# Nanobody substitutions against a TrmB-family regulator

The target was a transcription regulator TrmB N-terminal domain-containing protein.

Target sequence: MSDTPEMSDLLDAEDPRFQQVLSCVFGIKTHESRTYLTLLDHPGSTVAELADVLDRDRSNINRSLTTLIEKGLAERERRLLDSGGYIYQYTGTELPEAKSMLHDALDEWVERVHRSIDDYGEEAAS

Starting nanobody, numbered sequentially rather than by an antibody scheme: QVQLQESGGGLVQAGGSLRLSCAASGNIDSINVMGWYRQAPGKERELVAGISSKGRTFYADSVKGRFTISRDNAKNTVYLQMNSLKPEDTAVYYCAVTLLPNRPLGRSNAYWGQGTQVTVSS

Modelled complex:
């Protein structure tokens, strides 16, 4: 059982919601998309603050943030505390740019699918 | 490894126009997204506009309809045409580029210019 929606889930939906589009196109889990959208409303949040807002444990939020950073949807900044330790503060990629990234990713998917369709049967001699 | 040269800032009356330019040099074959951020005194740096290597543009809501971004890939130069300027547009404007595909212009992902001052008087 996958936490990551598939393209077939979008095709079955009459009106796909933005969160579903995020998950399918970037290949991230539903709760990871929710974490991103929450981070847009709470820029500069720590793992603890996000865990509080989302009512999830810190280890799950930390894994989600790692995935979001890998996908280019979030970034972090290390901040030195007066006590001498460090915390990380997170910001989400601003929505206008994230939408541009979604459009480009979808276009690349479509192009690759078209190429795969066109390539089938052309290399029968190899 | 990328150097950015900004130009075009200055003082202008409200309702006026300015055009910013930012030319990239150095290891430019990998440039992907180019764009602009701005920072007013006492405020955080914020996105203004960006343009991908495929030409897709995006804008902050506060400037949509007034600002137009474009790029000349042959010169590796990005332009920001700023029309109908308001005193609220007063800020230092920073050129930004990223080299990796699918990486945004975020503060840690980008190479930054030195900034150019734009001042809009009322």
């Amino acid at each position: 059982m996958s936490d990551t929606p598939e393209m077939s889930d979008l095709l079955d939906a009459e009106d796909p919601r933005f969160q579903q589009v995020l998950s399918c196109v970037f290949g991230i889990k539903t709760h990871e998309s929710r974490t991103y959208l929450t981070l847009l409303d709470h820029p500069g949040s720590t793992v603890a603050e996000l865990a509080d807002v989302l009512d999830r444990d810190r280890s799950n939020i930390n894994r989600s943030l790692t995935t979001l950073i890998e996908k280019g949807l979030a970034e972090r900044e290390r901040r030195l505390l007066d006590s001498g330790g460090y915390i990380y503060q997170y910001t989400g990629t601003e929505l206008p740019e994230a939408k541009s990234m979604l459009h480009d990713a979808l276009d690349e998917w479509v192009e690759r699918v078209h190429r795969s369709i066109d390539d089938y049967g052309e290399e029968a001699a190899s | 490894q990328v150097q950015l040269q900004e130009s075009g800032g200055g003082l202008v009356q409200a309702g006026g126009s300015l055009r910013l330019s930012c030319a990239a040099s150095g290891n430019i074959d990998s440039i992907n997204v180019m764009g602009w951020y701005r920072q007013a005194p006492g405020k955080e740096r914020e996105l203004v506009a960006g343009i991908s290597s495929k030409g897709r543009t995006f804008y902050a809501d506060s400037v949509k309809g007034r600002f137009t971004i474009s790029r000349d890939n042959a010169k590796n130069t990005v332009y920001l045409q700023m029309n109908s300027l308001k005193p609220e547009d007063t800020a230092v404007y920073y050129c930004a580029v990223t080299l990796l595909p699918n990486r945004p212009l975020g503060r840690s992902n980008a190479y930054w210019g030195q900034g150019t001052q734009v001042t809009v008087s009322s």

Nothing here was measured; every structure and outcome is a computed prediction.

## F58H, L105A and S108H

In the binder, F58 of CDR2 lay against the target's helical P96, E97 and S100. In CDR3, L105 contacted and hydrogen-bonded to target E97, while S108 hydrogen-bonded to target E75. The predicted call on F58H, L105A and S108H together was greatly reduced binding. No reliable pose emerged, and no single substitution could be blamed.

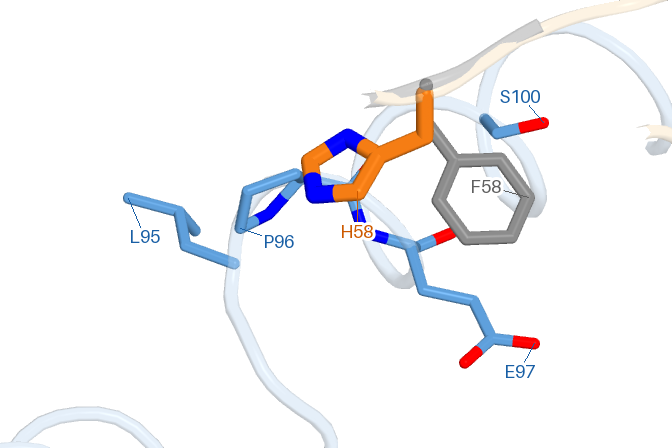
F58H is overlaid on the parent pose near target P96, E97 and S100, with the old side chain gray, the new one orange and target residues blue. These views use one predicted model apiece and draw its polar contacts as dashes; the discussion ignores those that don't recur across predictions.

## R56M

The binder's R56, in CDR2, rested against target S100 and H103 and formed salt bridges with D104 and D107. When R56M was modeled, the complex was strongly destabilized, and its arrangement became uncertain. Methionine is long but uncharged, so the lost pairing with the aspartates was the likely cause.

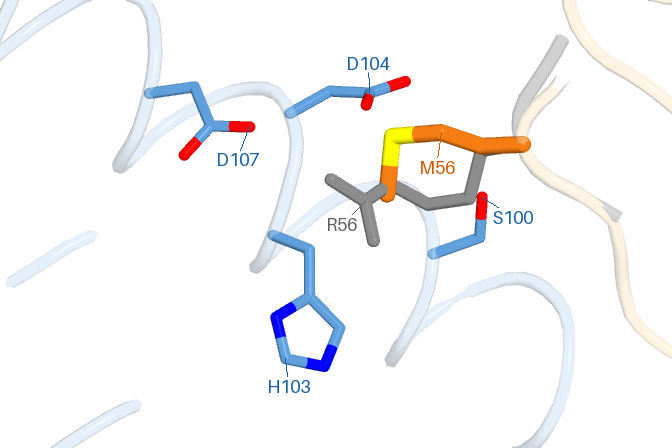
R56M is overlaid on the parent pose beside target S100, H103, D104 and D107.

## V33A

V33, in the binder's CDR1, only grazed target E97. Introduced into the binder, V33A left the predicted affinity about the same. Alanine made no consistent contact, suggesting that valine had contributed little. The substitution was not kept.

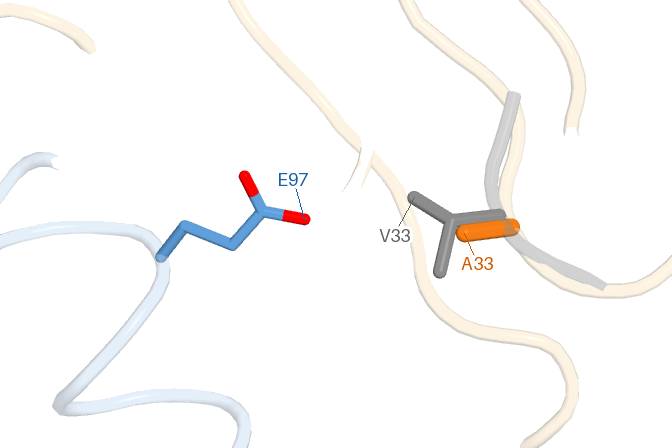
V33A is shown near target E97.

## L105Y

Binder L105 met target E97 through both a backbone hydrogen bond and close packing. For L105Y, the prediction was much weaker binding, with no dependable pose. Tyrosine has the same backbone, so its bulky ring may have kept the loop from seating.

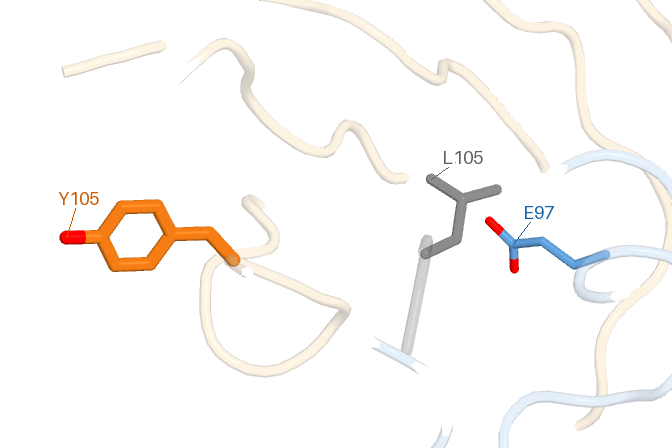
L105Y is overlaid on the parent pose beside target E97.

## F58L, Y59N and L105D

Binder F58 covered target P96, E97 and S100, its neighbor Y59 brushed P96, and L105 held E97. Modeling F58L, Y59N and L105D together greatly destabilized the complex, leaving its geometry unresolved. An aspartate beside target E97 could have been repelled, although the CDR2 changes may also have mattered.

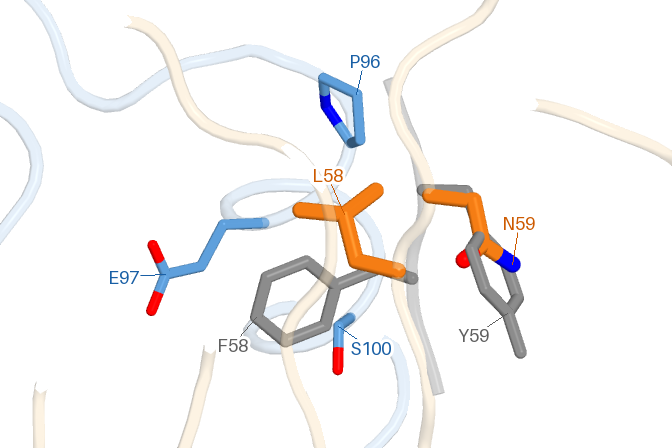
F58L and Y59N are overlaid on the parent pose near target P96, E97 and S100.

## R56G

R56G removed the binder side chain that paired with target D104 and D107. Predicted affinity was severely compromised, and no convincing pose was found. Glycine gave up both charge and packing; since methionine had fared similarly, charge seemed the common factor.

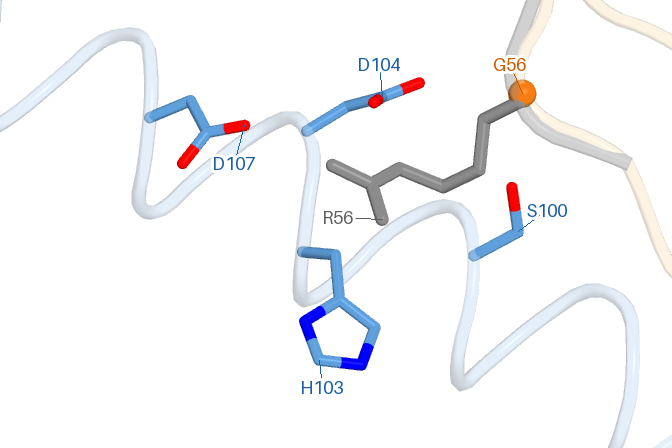
R56G is overlaid on the parent pose beside target S100, H103, D104 and D107.

## F58V, N102D and R103K

Besides F58 on the target helix, this variant changed binder N102, which skimmed target E108, and R103, which hydrogen-bonded to the backbone of target E70. The computed verdict on F58V, N102D and R103K was far weaker binding, without a trustworthy pose. A smaller side chain at 58 and a new negative charge near an acidic surface were both plausible causes.

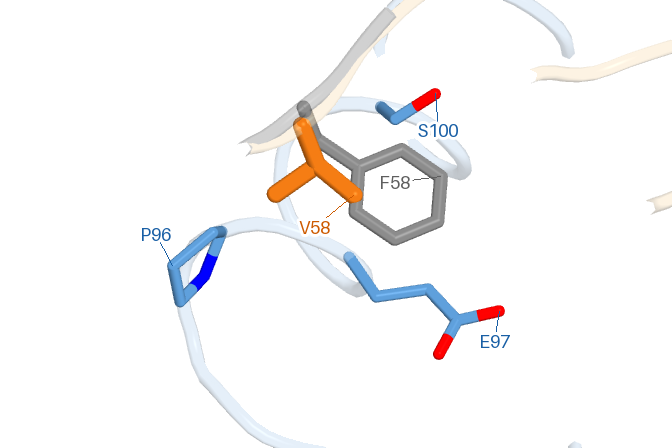
F58V is overlaid on the parent pose near target P96, E97 and S100.

## Y59M

Binder Y59 made only marginal contact with target P96. When Y59M was modeled, the complex was essentially unaffected. Methionine was just as peripheral, so the ring apparently added little. The parent sequence was retained.

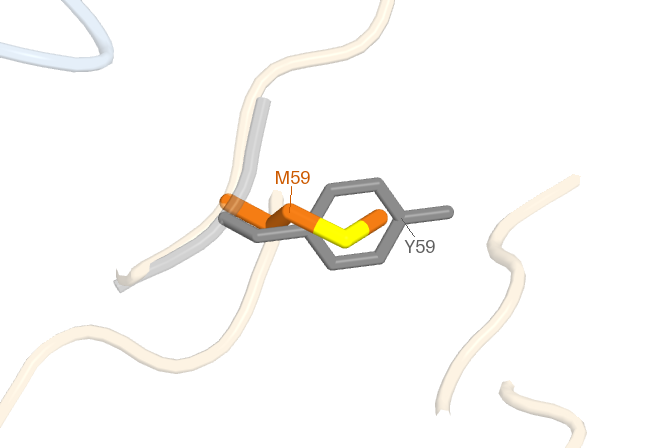
Y59M is shown with no target residue close enough to draw.

## R103D

Binder R103 reached the backbone of target E70 with a hydrogen bond. With R103D introduced, expected affinity fell sharply, and the binder could not be placed reliably. Aspartate cannot donate that bond, and it probably also suffered repulsion from the acidic target.

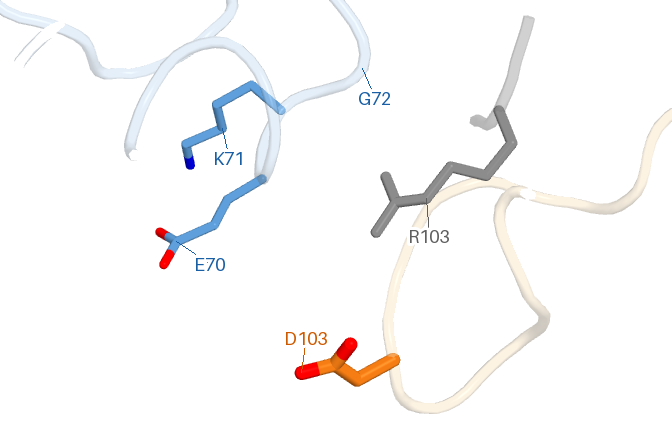
R103D is overlaid on the parent pose near target E70, K71 and G72.

## F58M, G106D and S108G

Binder F58 sat against the target helix, G106 lightly touched target E75, and S108 hydrogen-bonded to that strand residue. The predicted call on F58M, G106D and S108G was a large loss of binding, with no settled pose. Losing the ring, placing an acid near target E75 or loosening CDR3 could each have contributed.

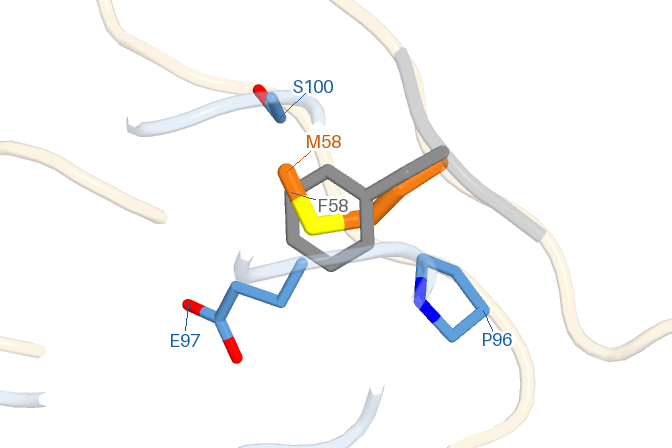
F58M is overlaid on the parent pose near target P96, E97 and S100.

## S108R

Binder S108 bonded to target E75 through both backbone and side chain. When S108R was modeled, the stability of the complex hardly changed. Arginine lay against target E77, but the bonds from this position to E75 disappeared, as did binder R103's bond to target E70. Gains and losses may have canceled, and the substitution was not adopted.

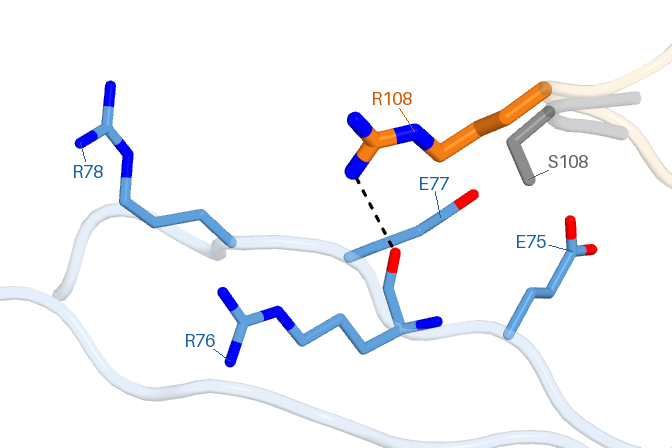
S108R is shown beside target E75, R76, E77 and R78.

## S108V

S108V replaced the binder's serine, hydrogen-bonded to target E75, with a branched nonpolar residue. Predicted affinity improved. Valine kept the backbone bond and nestled against target E75 and E77. It favors extended backbones, which may have suited pairing with this strand. Binder R103 again lost its bond to target E70, suggesting that the bond was dispensable and that R103D had suffered mainly from its charge. This variant became the parent sequence.

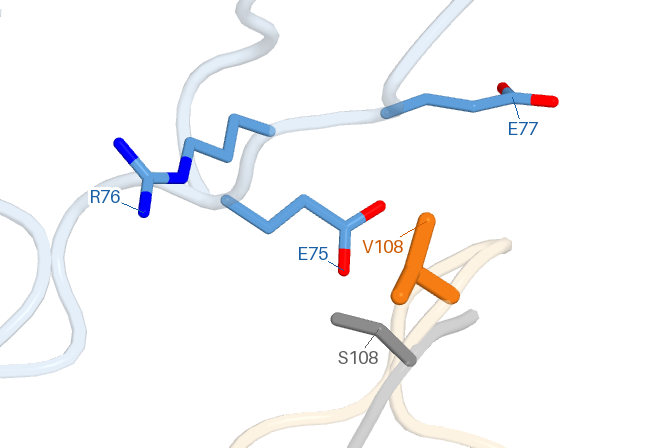
S108V is shown beside target E75, R76 and E77.

## S52L, R56K and F58D

In the binder's CDR2, S52 hydrogen-bonded to target D104, R56 paired with D104 and D107, and F58 covered P96, E97 and S100. For S52L, R56K and F58D, the prediction was drastically reduced binding and no credible pose. Aspartate in place of a ring beside target E97 was a likely culprit, though lysine may also have imitated arginine poorly.

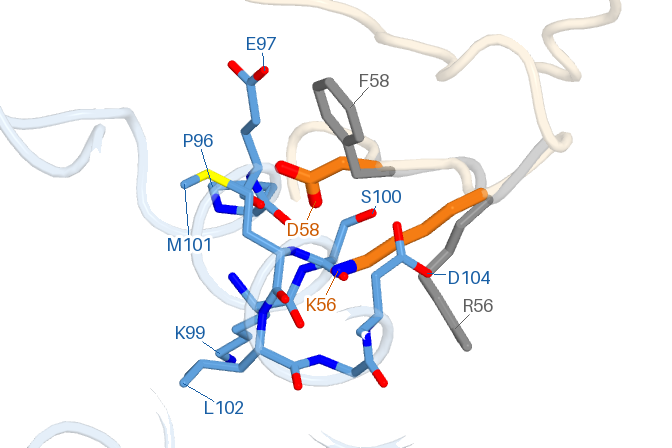
R56K and F58D are overlaid on the parent pose along target P96, E97 and K99 to D104.

## N102G

In the current parent sequence, binder N102 only just reached target G72. When N102G was modeled, the complex was stabilized. Glycine made no persistent contact, so the contacts did not explain the gain; it may have eased a turn in CDR3. N102G was carried forward.

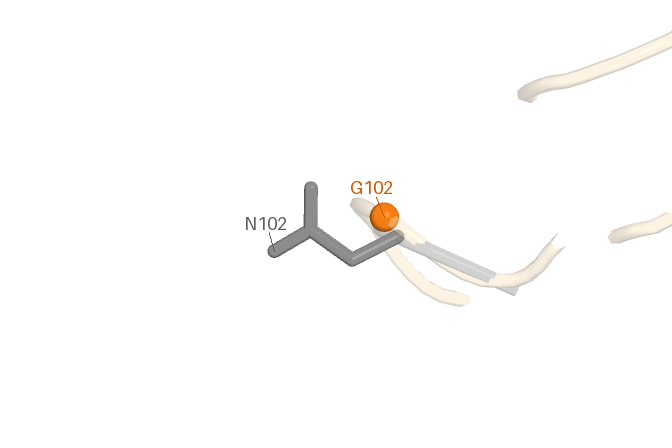
N102G is shown with no target residue close enough to draw.

## S52L, T57A and L100G

Binder S52 hydrogen-bonded to target D104, whereas binder T57 and L100 had no consistent contacts. Introduced together, S52L, T57A and L100G improved the predicted affinity. L52 settled against target S100, M101 and D104, A57 grazed S100, and binder G100 still had no lasting contact. Elsewhere, binder N109 gained packing against target E75, while binder K54 and P104 lost theirs against target D104 and E97, respectively.

Leucine's nonpolar contact with the helix was a plausible contributor, but no variant isolated it. Its presence here did suggest that S52L had not driven the earlier loss with R56K and F58D. All three substitutions entered the parent sequence.

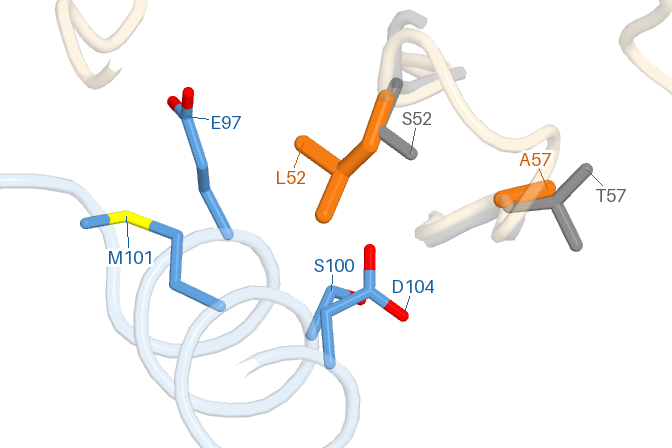
S52L and T57A are shown near target E97, S100, M101 and D104.

## L52Y, G102D and R107K

Binder L52 lay against target S100, M101 and D104, and G102 now brushed target G72. Binder R107 made a backbone bond to target E75 and a salt bridge with E77. The predicted call on L52Y, G102D and R107K was greatly reduced binding.

Tyrosine traded leucine's contacts for packing and a hydrogen bond with target E97, and D102 found no steady partner. K107 kept the backbone bond but not the salt bridge, and binder N109 lost its packing against target E75. Weakening at both helix and strand probably contributed, and the variant was discarded.

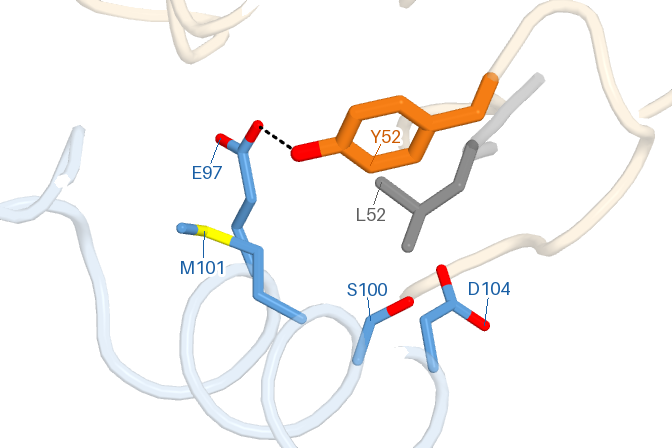
L52Y is shown near target E97, S100, M101 and D104.

## The resulting design

The best design carried S52L, T57A, L100G, N102G and S108V. It was predicted to bind far better than the starting nanobody, with a confidently modeled interface.

Final sequence: QVQLQESGGGLVQAGGSLRLSCAASGNIDSINVMGWYRQAPGKERELVAGILSKGRAFYADSVKGRFTISRDNAKNTVYLQMNSLKPEDTAVYYCAVTLGPGRPLGRVNAYWGQGTQVTVSS

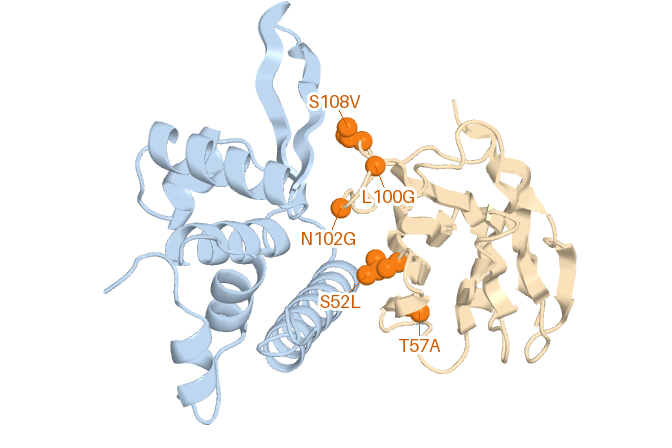
The whole final complex is shown with the target pale blue, the binder pale orange and side chains differing from the start as orange spheres.

## What the predictions favored

Along the target helix, the predictions favored arginine at binder position 56, paired with target D104 and D107, and nonpolar support from binder L52, F58 and framework L47. Every variant replacing F58 fared much worse, although each also changed other residues.

In CDR3, they favored leucine over tyrosine at 105, against target E97, with binder P104 resting on target G72 and T93. Binder R107, V108 and N109 held target E75 through backbone hydrogen bonds. Arginine at 107 added a salt bridge to target E77, and compact, branched valine suited 108. Glycine was preferred at binder 102, while 33 and 59 tolerated the changes tried.

The predictions argued against removing the charge at binder 56, putting a bulky ring at 105, or adding negative charge near this acidic surface. Every variant that introduced an aspartate was predicted to bind far worse, though only R103D tested one alone.